Target, lysozyme from Enterobacterales: MPKLPAPLRKKLIALVLAGAGTFTIATHYTGYWEGKENTTYIDPTGTPTICHGHTGPDVKPGMTKTDEECLALLEKDMKWAFAAIDRYVQVPLTRGQTVALASWIFWAGETNFRNSTLLRLINAGQMPASCKQYIRWIYSKGVKLPGLEARRSADEWLCRYDLPKV
Starting binder, a 65-residue minibinder: VSERIKMSREEAIEALRRLLGPLSPRKVEAFLEIFEIIKSLPGVSLDLSNPEVQRAFRRYHREYL

Predicted structure:
């Protein structure tokens, strides 16, 4: 059963009530799932990391970023996910479908998206079937993760039911 | 001028009452929770003078609270 955790639902309601655009909603939705660390930490592979999992030569030991600075990094990455939607999706999407898809692309990457059954079903106009594809993406390095199950369940919910009605 | 100027609790309650009319304490707390969530979200602003925002708040009050 797809579900939307209560804290996430309240956040989405607040964004909708504030009149936030789809990109802004997708960014905060993704941030909810990715978590945030405002100060540089070392990930399990030894890579300096900050904010919502951002890495690169700009990440220094002991660096601290504000919430606004972390958002800017996340927005940069979300622009790539939205660009992939623009490039490959040939049918109109609801705002909820767009939010779920952008967040999934952010996680899965453009190559996985381009080659996915999810995209093929979207472009075939088979939206109930496409929404059911998200729950297949619950593994990281061969291990099924409860956090990914919860996230994919929320993606399916948004795909099926759109943003919370207000 | 920017939405970064934070509304006090009292200012928020007055703005809500101006927009929605009399509100029970339960409804006041429900809307204040929404304001707190919005304040916690960088890059998100709330403009209660925007007609789309006003319609969304009135609908939420009428149908969900």
Every structure and every binding outcome described here was computed, not measured in a laboratory.

### Design 1: F35Y+S45G

Binding to the target after F35Y+S45G was predicted to improve on the starting design, the first incumbent. F35 sat in helix 2 and had no lasting contact with the target, and Y35 had none either. Position 45, in a loop, only grazed the target's A18, as serine and then as glycine. The contacts therefore do not explain the gain, and the two mutations were not separated. Both were carried forward, making this design the new incumbent.

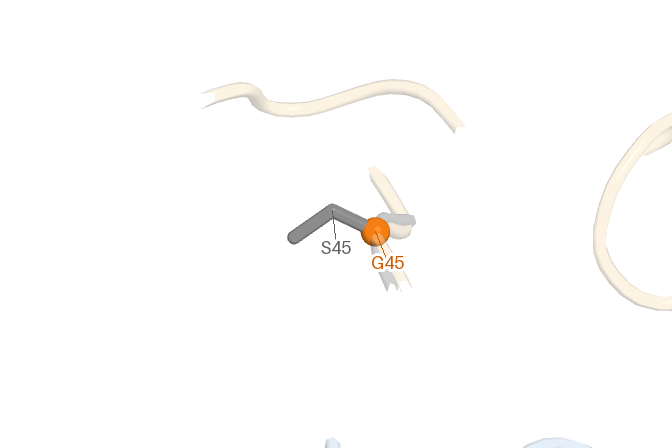
Close-up of S45G, with the old side chain gray and the new residue orange; no target residue (these are blue throughout) is close enough to be drawn. In every panel, a dashed line is a polar contact in that particular model; some don't hold up in repeat predictions, and the text doesn't count them.

### Design 2: L41R+P42E+L46G

Introduced into this binder, L41R+P42E+L46G was a large setback for predicted binding. All three positions are in loops. In the incumbent, L41 lay against the target's K11, L15 and H28. P42 made a backbone hydrogen bond to H28 and touched H28, D67, E68 and L71, while L46 rested on A18. The variant's placement was too uncertain for its new contacts to be read. One plausible reason is charge: R41 would have brought a positive charge close to the target's K11. The incumbent stayed.

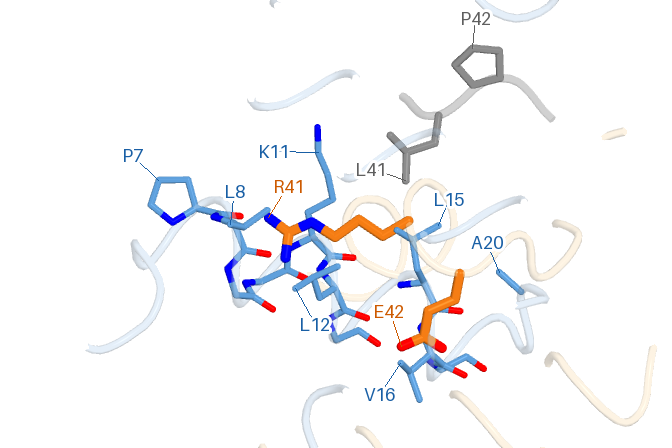
Close-up of L41R and P42E, with the variant laid onto the earlier design's pose, near target residues including K10, K11, L15 and L17.

### Design 3: L46Y+R59K

When L46Y+R59K was applied, contact with the target was expected to weaken. L46, in a loop, had rested on the target's A18, and Y46 kept no lasting contact. In helix 3, R59 had used its side chain to hydrogen-bond to the backbone of V166 while also lying against that residue; K59 did both as well. Elsewhere, the binder's P42 lost its packing against H28. The lost contact at A18 may have contributed, since tyrosine is bulkier and more polar than leucine, but the pair was not separated. The incumbent was retained.

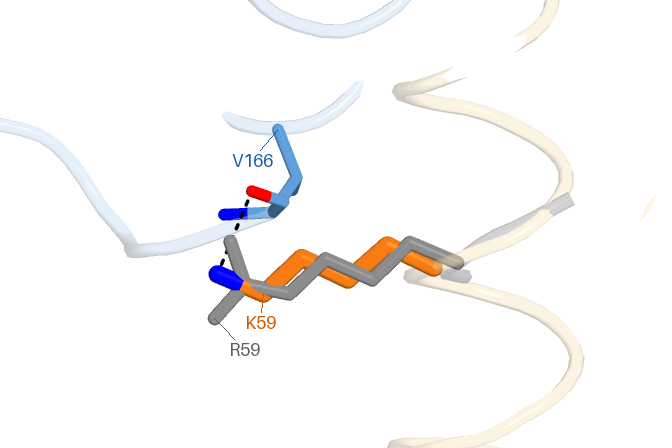
Close-up of R59K beside the target's V166.

### Design 4: R4D+E33D+Y60S

Carrying R4D+E33D+Y60S, the binder was predicted to form a far weaker interaction with the target than the incumbent did. R4, near the start of the chain, had formed a salt bridge with the target's E68; D4 made no lasting contact. E33, in helix 2, had both packed against K10 and paired with its charge. D33, one carbon shorter, did neither. In helix 3, Y60 had covered I13 and L17, whereas S60 touched only V166. The side-chain hydrogen bonds from R59 and Y64 to the target's backbone also disappeared, although V44 gained contact with H28. Losing two salt bridges and an aromatic ring together plausibly explains the drop, without showing which loss mattered most. The incumbent stood.

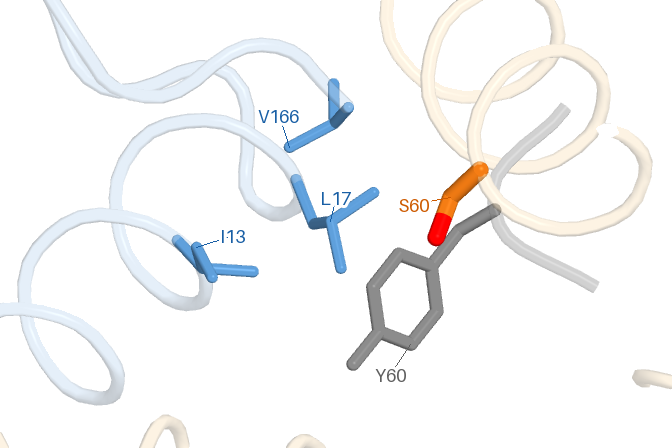
Close-up of Y60S with the target's I13, L17 and V166.

### Design 5: I38F+P42H

Our calculations indicated that I38F+P42H strongly disfavored complex formation with the target. I38, in helix 2, had nestled against A14 and A18, two small target residues. P42 had held the loop site around H28, D67, E68 and L71, including its backbone hydrogen bond to H28. The model gave no dependable placement for the variant, so the fate of these contacts is unknown. Phenylalanine may simply have been too large beside the two alanines. Neither mutation was tested alone, and the incumbent was kept.

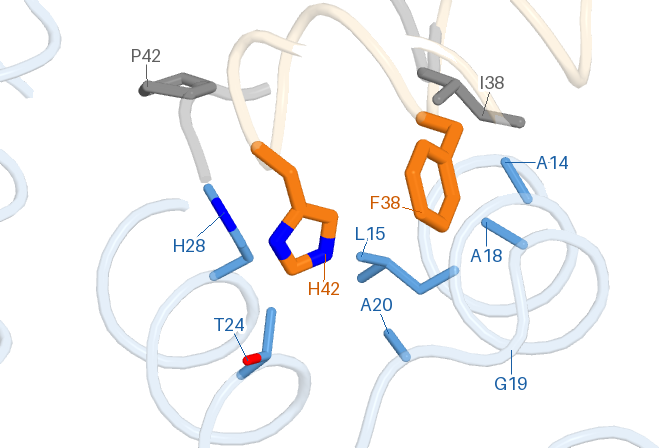
Close-up of P42H and I38F, with the variant laid onto the earlier design's pose, near target residues including A14, A18 and H28.

### Design 6: L41Y+F57Y+Y64Q

Following L41Y+F57Y+Y64Q, this binder was expected to bind the target far less tightly. The incumbent's L41 touched K11, L15 and H28 from its loop. In helix 3, F57 lay against L17, and the side chain of Y64 hydrogen-bonded to the backbone of K165. No trustworthy pose emerged for the variant, leaving its contacts unresolved. The added polarity at two greasy positions, 41 and 57, may have been costly, but Y64Q could equally have contributed. The incumbent remained in place.

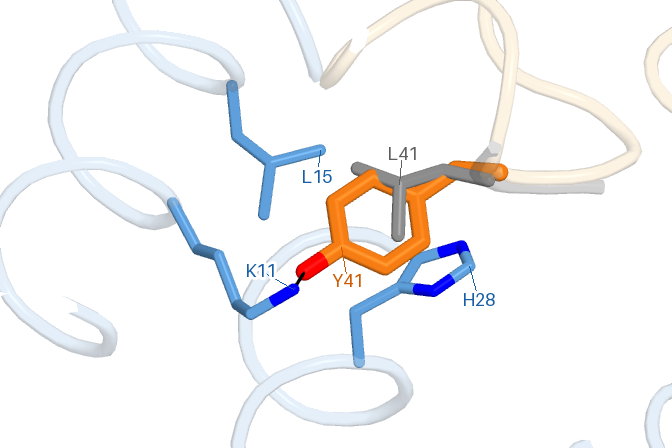
Close-up of L41Y with the target's K11, L15 and H28.

### Design 7: V53I

Binding to the target after V53I was predicted to be about unchanged. V53, in helix 3, had made only slight contact with the target's L17, A18 and G19, while the longer I53 settled against A18. Against that gain, P42 lost its packing on H28, L46 its contact with A18, and A56 its contact with L17. Gains and losses may have roughly cancelled. The mutation was not carried forward at this point.

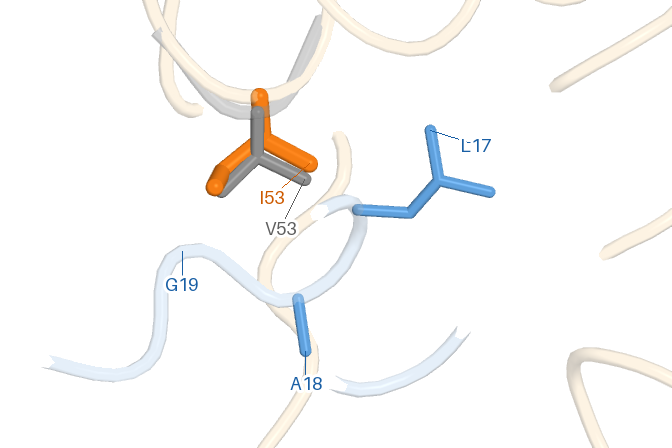
Close-up of V53I with the target's L17, A18 and G19.

### Design 8: L41E+G45Y+V53F

Introduced into this binder, L41E+G45Y+V53F was a large setback for predicted binding. E41 formed a salt bridge with the target's K11 and a hydrogen bond to H28, but lost L41's contact with L15. Y45 still only grazed A18, and F53 retained just a light touch on L17. I37 gained contact with K11 and V44 with H28, yet A56 and F57 both lost L17, and Y64 lost its hydrogen bond to the K165 backbone. The new charge pair apparently did not make up for the lost nonpolar contacts, though the three mutations cannot be told apart. The incumbent was unchanged.

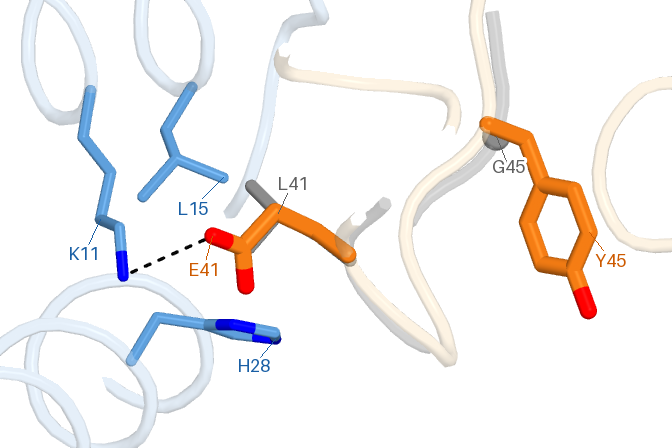
Close-up of L41E and G45Y with the target's K11, L15 and H28.

### Design 9: I37R+L46F+F57I

When I37R+L46F+F57I was applied, contact with the target was expected to weaken greatly. In the incumbent, I37 in helix 2 lay against K10 and A14, L46 against A18, and F57 against L17. The variant's pose was too doubtful to show what replaced them. A likely problem is that R37 would have placed a positive charge near the target's own K10. The other two mutations may have added to the harm, and the incumbent was kept.

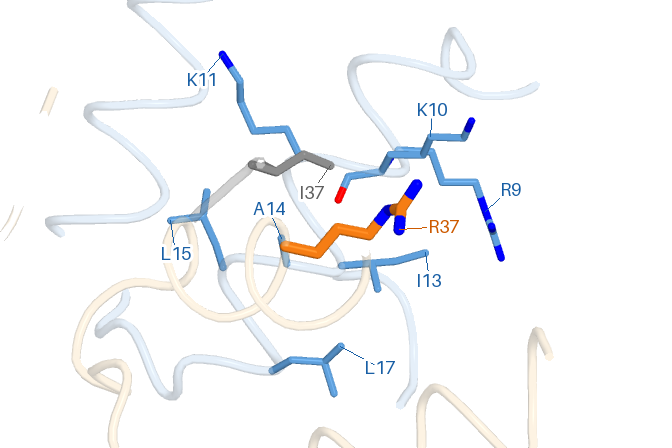
Close-up of I37R, with the variant laid onto the earlier design's pose, near target residues including K10, K11 and A14.

### Design 10: I38T+R59H

Carrying I38T+R59H, the binder was predicted to form a far weaker interaction with the target than the incumbent did. T38 still touched A14 but lost A18. H59 kept both the side-chain hydrogen bond to the V166 backbone and the packing on V166. Further away, P42 lost its packing on H28, and Y64 its hydrogen bond to the K165 backbone. Threonine is more polar than isoleucine, which may have suited this nonpolar spot poorly, but R59H was not cleared of blame. The incumbent held.

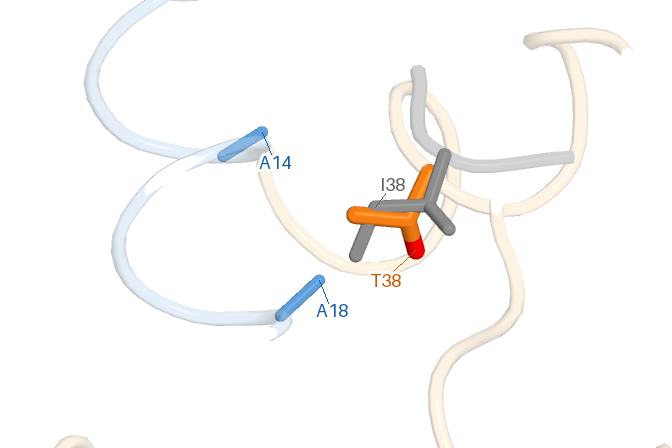
Close-up of I38T with the target's A14 and A18.

### Design 11: L41Q+F57Y

Our calculations indicated that L41Q+F57Y strongly disfavored complex formation with the target. Both positions had been nonpolar: L41 against K11, L15 and H28, and F57 against L17. Once more the variant could not be placed reliably, so no replacement contacts can be described. Each mutation put a polar group where a greasy side chain had been, a plausible shared cause. The incumbent stayed.

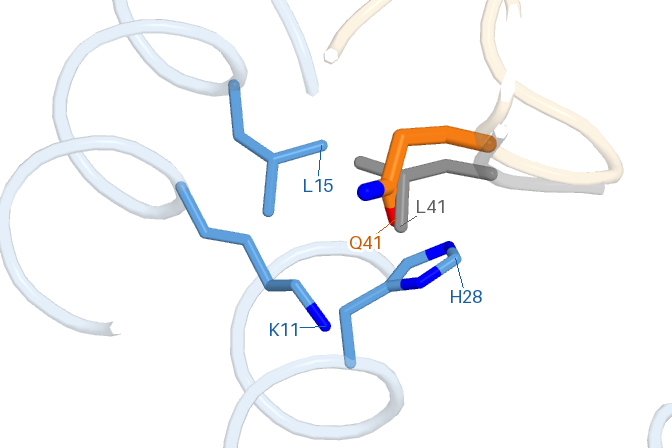
Close-up of L41Q with the target's K11, L15 and H28.

### Design 12: V1M

Following V1M, this binder was expected to bind the target more tightly. Neither V1 nor M1, at the very start of the chain, had a lasting contact with the target, and Y64 lost its hydrogen bond to the K165 backbone. The contacts thus offer no explanation for the gain. Because V1M was made alone, however, the predicted improvement belongs to it. It was carried forward in the new incumbent.

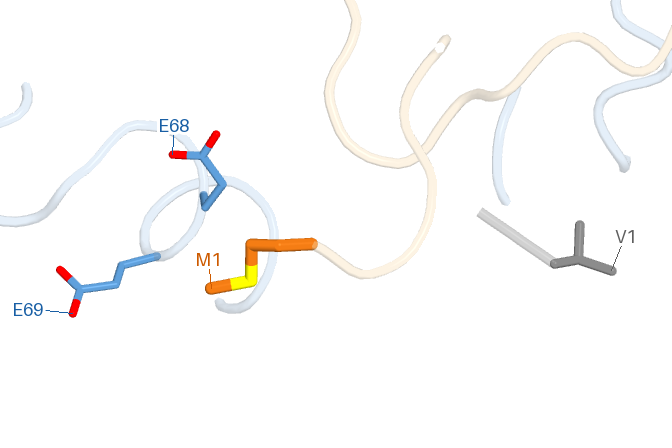
Close-up of V1M, with the old binder laid onto the new pose, near the target's E68 and E69.

### Design 13: E3K+L32A+V53I

Binding to the target after E3K+L32A+V53I was predicted to improve. Positions 3, near the start of the chain, and 32, in helix 2, had no lasting contact with the target before or after. I53 again settled against A18, while A56 lost L17, and Y60 and Y64 both lost V166. V53I alone had been roughly neutral in an earlier incumbent, so it is not an obvious source of the gain, and the contacts do not settle the matter. All three mutations were carried forward in the new incumbent.

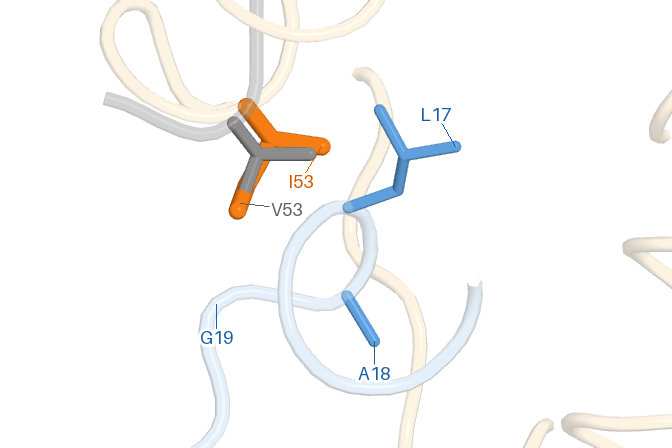
Close-up of V53I with the target's L17, A18 and G19.

### Design 14: S2K+V44F+Y64W

Introduced into this binder, S2K+V44F+Y64W was a large setback for predicted binding. K2, like S2, had no lasting contact. F44 moved from L15 to A18 and A20. W64 gave up the hydrogen bond to the K165 backbone but touched L4, R9, I13, W157 and P164, and its backbone hydrogen-bonded to R9. The whole binder shifted: R4 lost its salt bridge with E68, I34 its contact with L17, and L41 its contact with K11. The larger aromatic side chains may have forced that shift, at the expense of established contacts. The incumbent was retained.

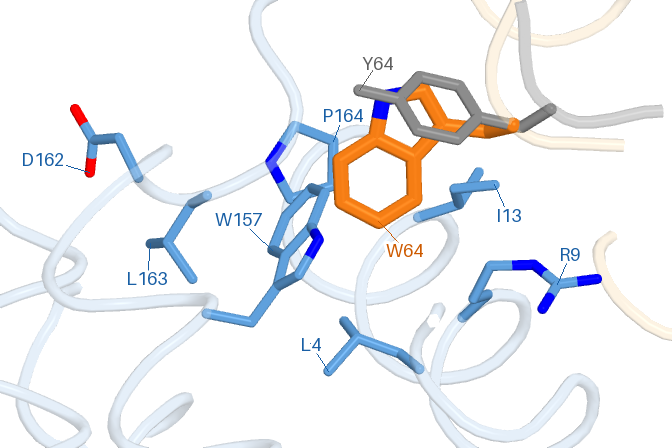
Close-up of Y64W, with the old binder laid onto the new pose, near target residues including R9, I13, W157 and P164.

### Design 15: G43L+G45L+Y60W

When G43L+G45L+Y60W was applied, contact with the target was expected to weaken greatly. L43 gained packing against L71 and E75, where G43 had made only slight contact with T24 and L71. L45 still just grazed A18. W60 kept L17 but lost I13. The salt bridge from R4 to E68 vanished, as did P42's contacts with D67 and E68. Added bulk in the loop may have disturbed its neighbors, though Y60W could also be responsible. The incumbent stood.

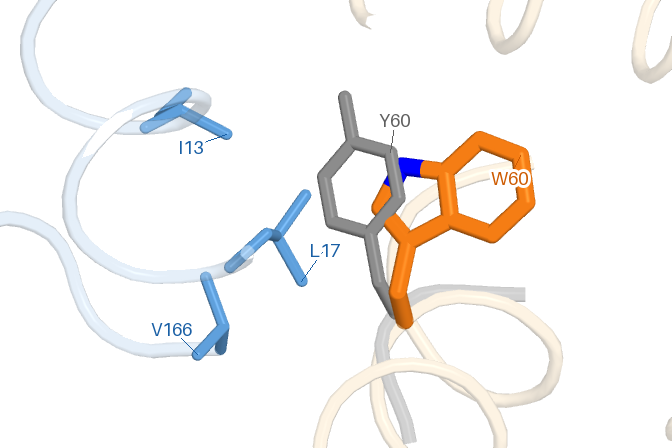
Close-up of Y60W with the target's I13, L17 and V166.

### Design 16: E33A+I38V

Carrying E33A+I38V, the binder was predicted to form a weaker interaction with the target than the incumbent did. A33 lost both the packing and the salt bridge with K10. V38 kept I38's contacts with A14 and A18, while P42 lost D67 and E68. Removing the negative charge opposite K10 is the likelier cause, although the slightly smaller V38 cannot be excluded. The incumbent was not replaced.

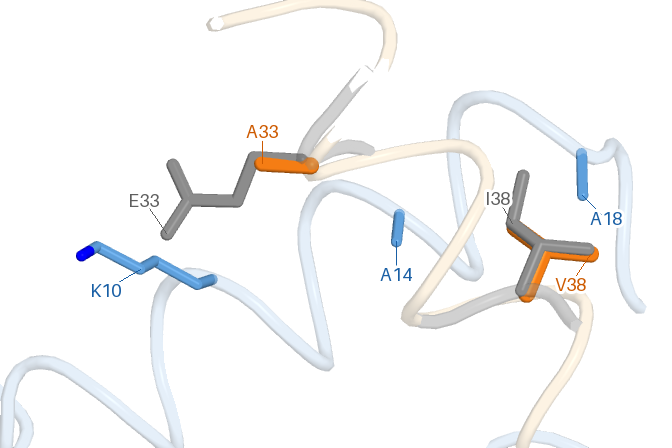
Close-up of I38V and E33A with the target's K10, A14 and A18.

The overall best was therefore the design from E3K+L32A+V53I, which also carried F35Y, S45G and V1M. It was predicted to bind far better than the starting binder.
Final binder: MSKRIKMSREEAIEALRRLLGPLSPRKVEAFAEIYEIIKSLPGVGLDLSNPEIQRAFRRYHREYL

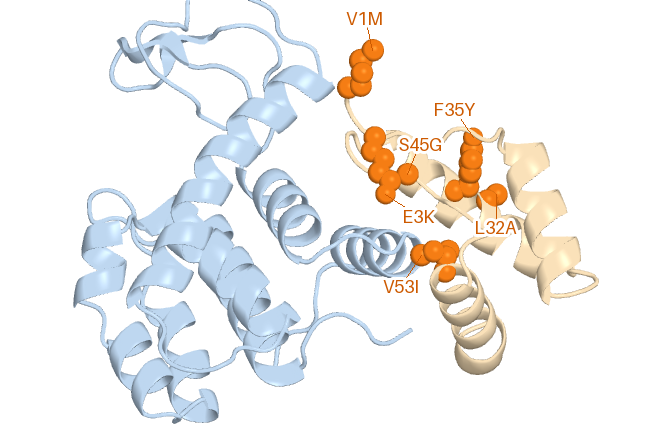
The whole final complex, with the target pale blue, the binder pale orange, and the side chains that differ from the start shown as orange spheres.

### What this target favors in a binder

The predictions favor a nonpolar core from helix 2 and the loop after it. I34, I37 and I38 met the target's A14, L17, A18 and K10, while L41 covered K11, L15 and H28. Arginine, tyrosine, glutamate and glutamine at 41 all appeared in much weaker designs, even when glutamate paired with K11. At 38, phenylalanine, threonine and valine all came with losses, so isoleucine is the safest choice. L46 also looks best left alone: glycine, tyrosine and phenylalanine fared no better there. Every one of these changes had companions, so the lessons are strong hints, not proofs.

Charge should complement the target. E33 suits K10, and both designs that shortened it lost that contact and were predicted to be weaker. R4 similarly suits E68. P42 is worth keeping for its contacts around H28, since designs with glutamate or histidine there fared much worse.

On helix 3, the predictions favor F57 against L17, Y60 against I13 and L17, and Y64 near K165. Replacements at all three, including tryptophan at 60 and 64, appeared only in much weaker designs. R59 reaches the V166 backbone; lysine and histidine did too, but in weaker designs whose other mutations cloud the verdict. Isoleucine is tolerated at 53, whereas phenylalanine appeared in a poor combination. Glycine at 45 belonged to an improved design, while tyrosine and leucine there did not.

Finally, residues away from the interface deserve attention. V1M improved the prediction by itself without a lasting contact, and the gains that came with F35Y and with E3K+L32A also lack a contact-based explanation. What to avoid is clearer: positive charge beside K10 and K11, polar groups in the greasy core, and extra bulk that could displace a settled pose.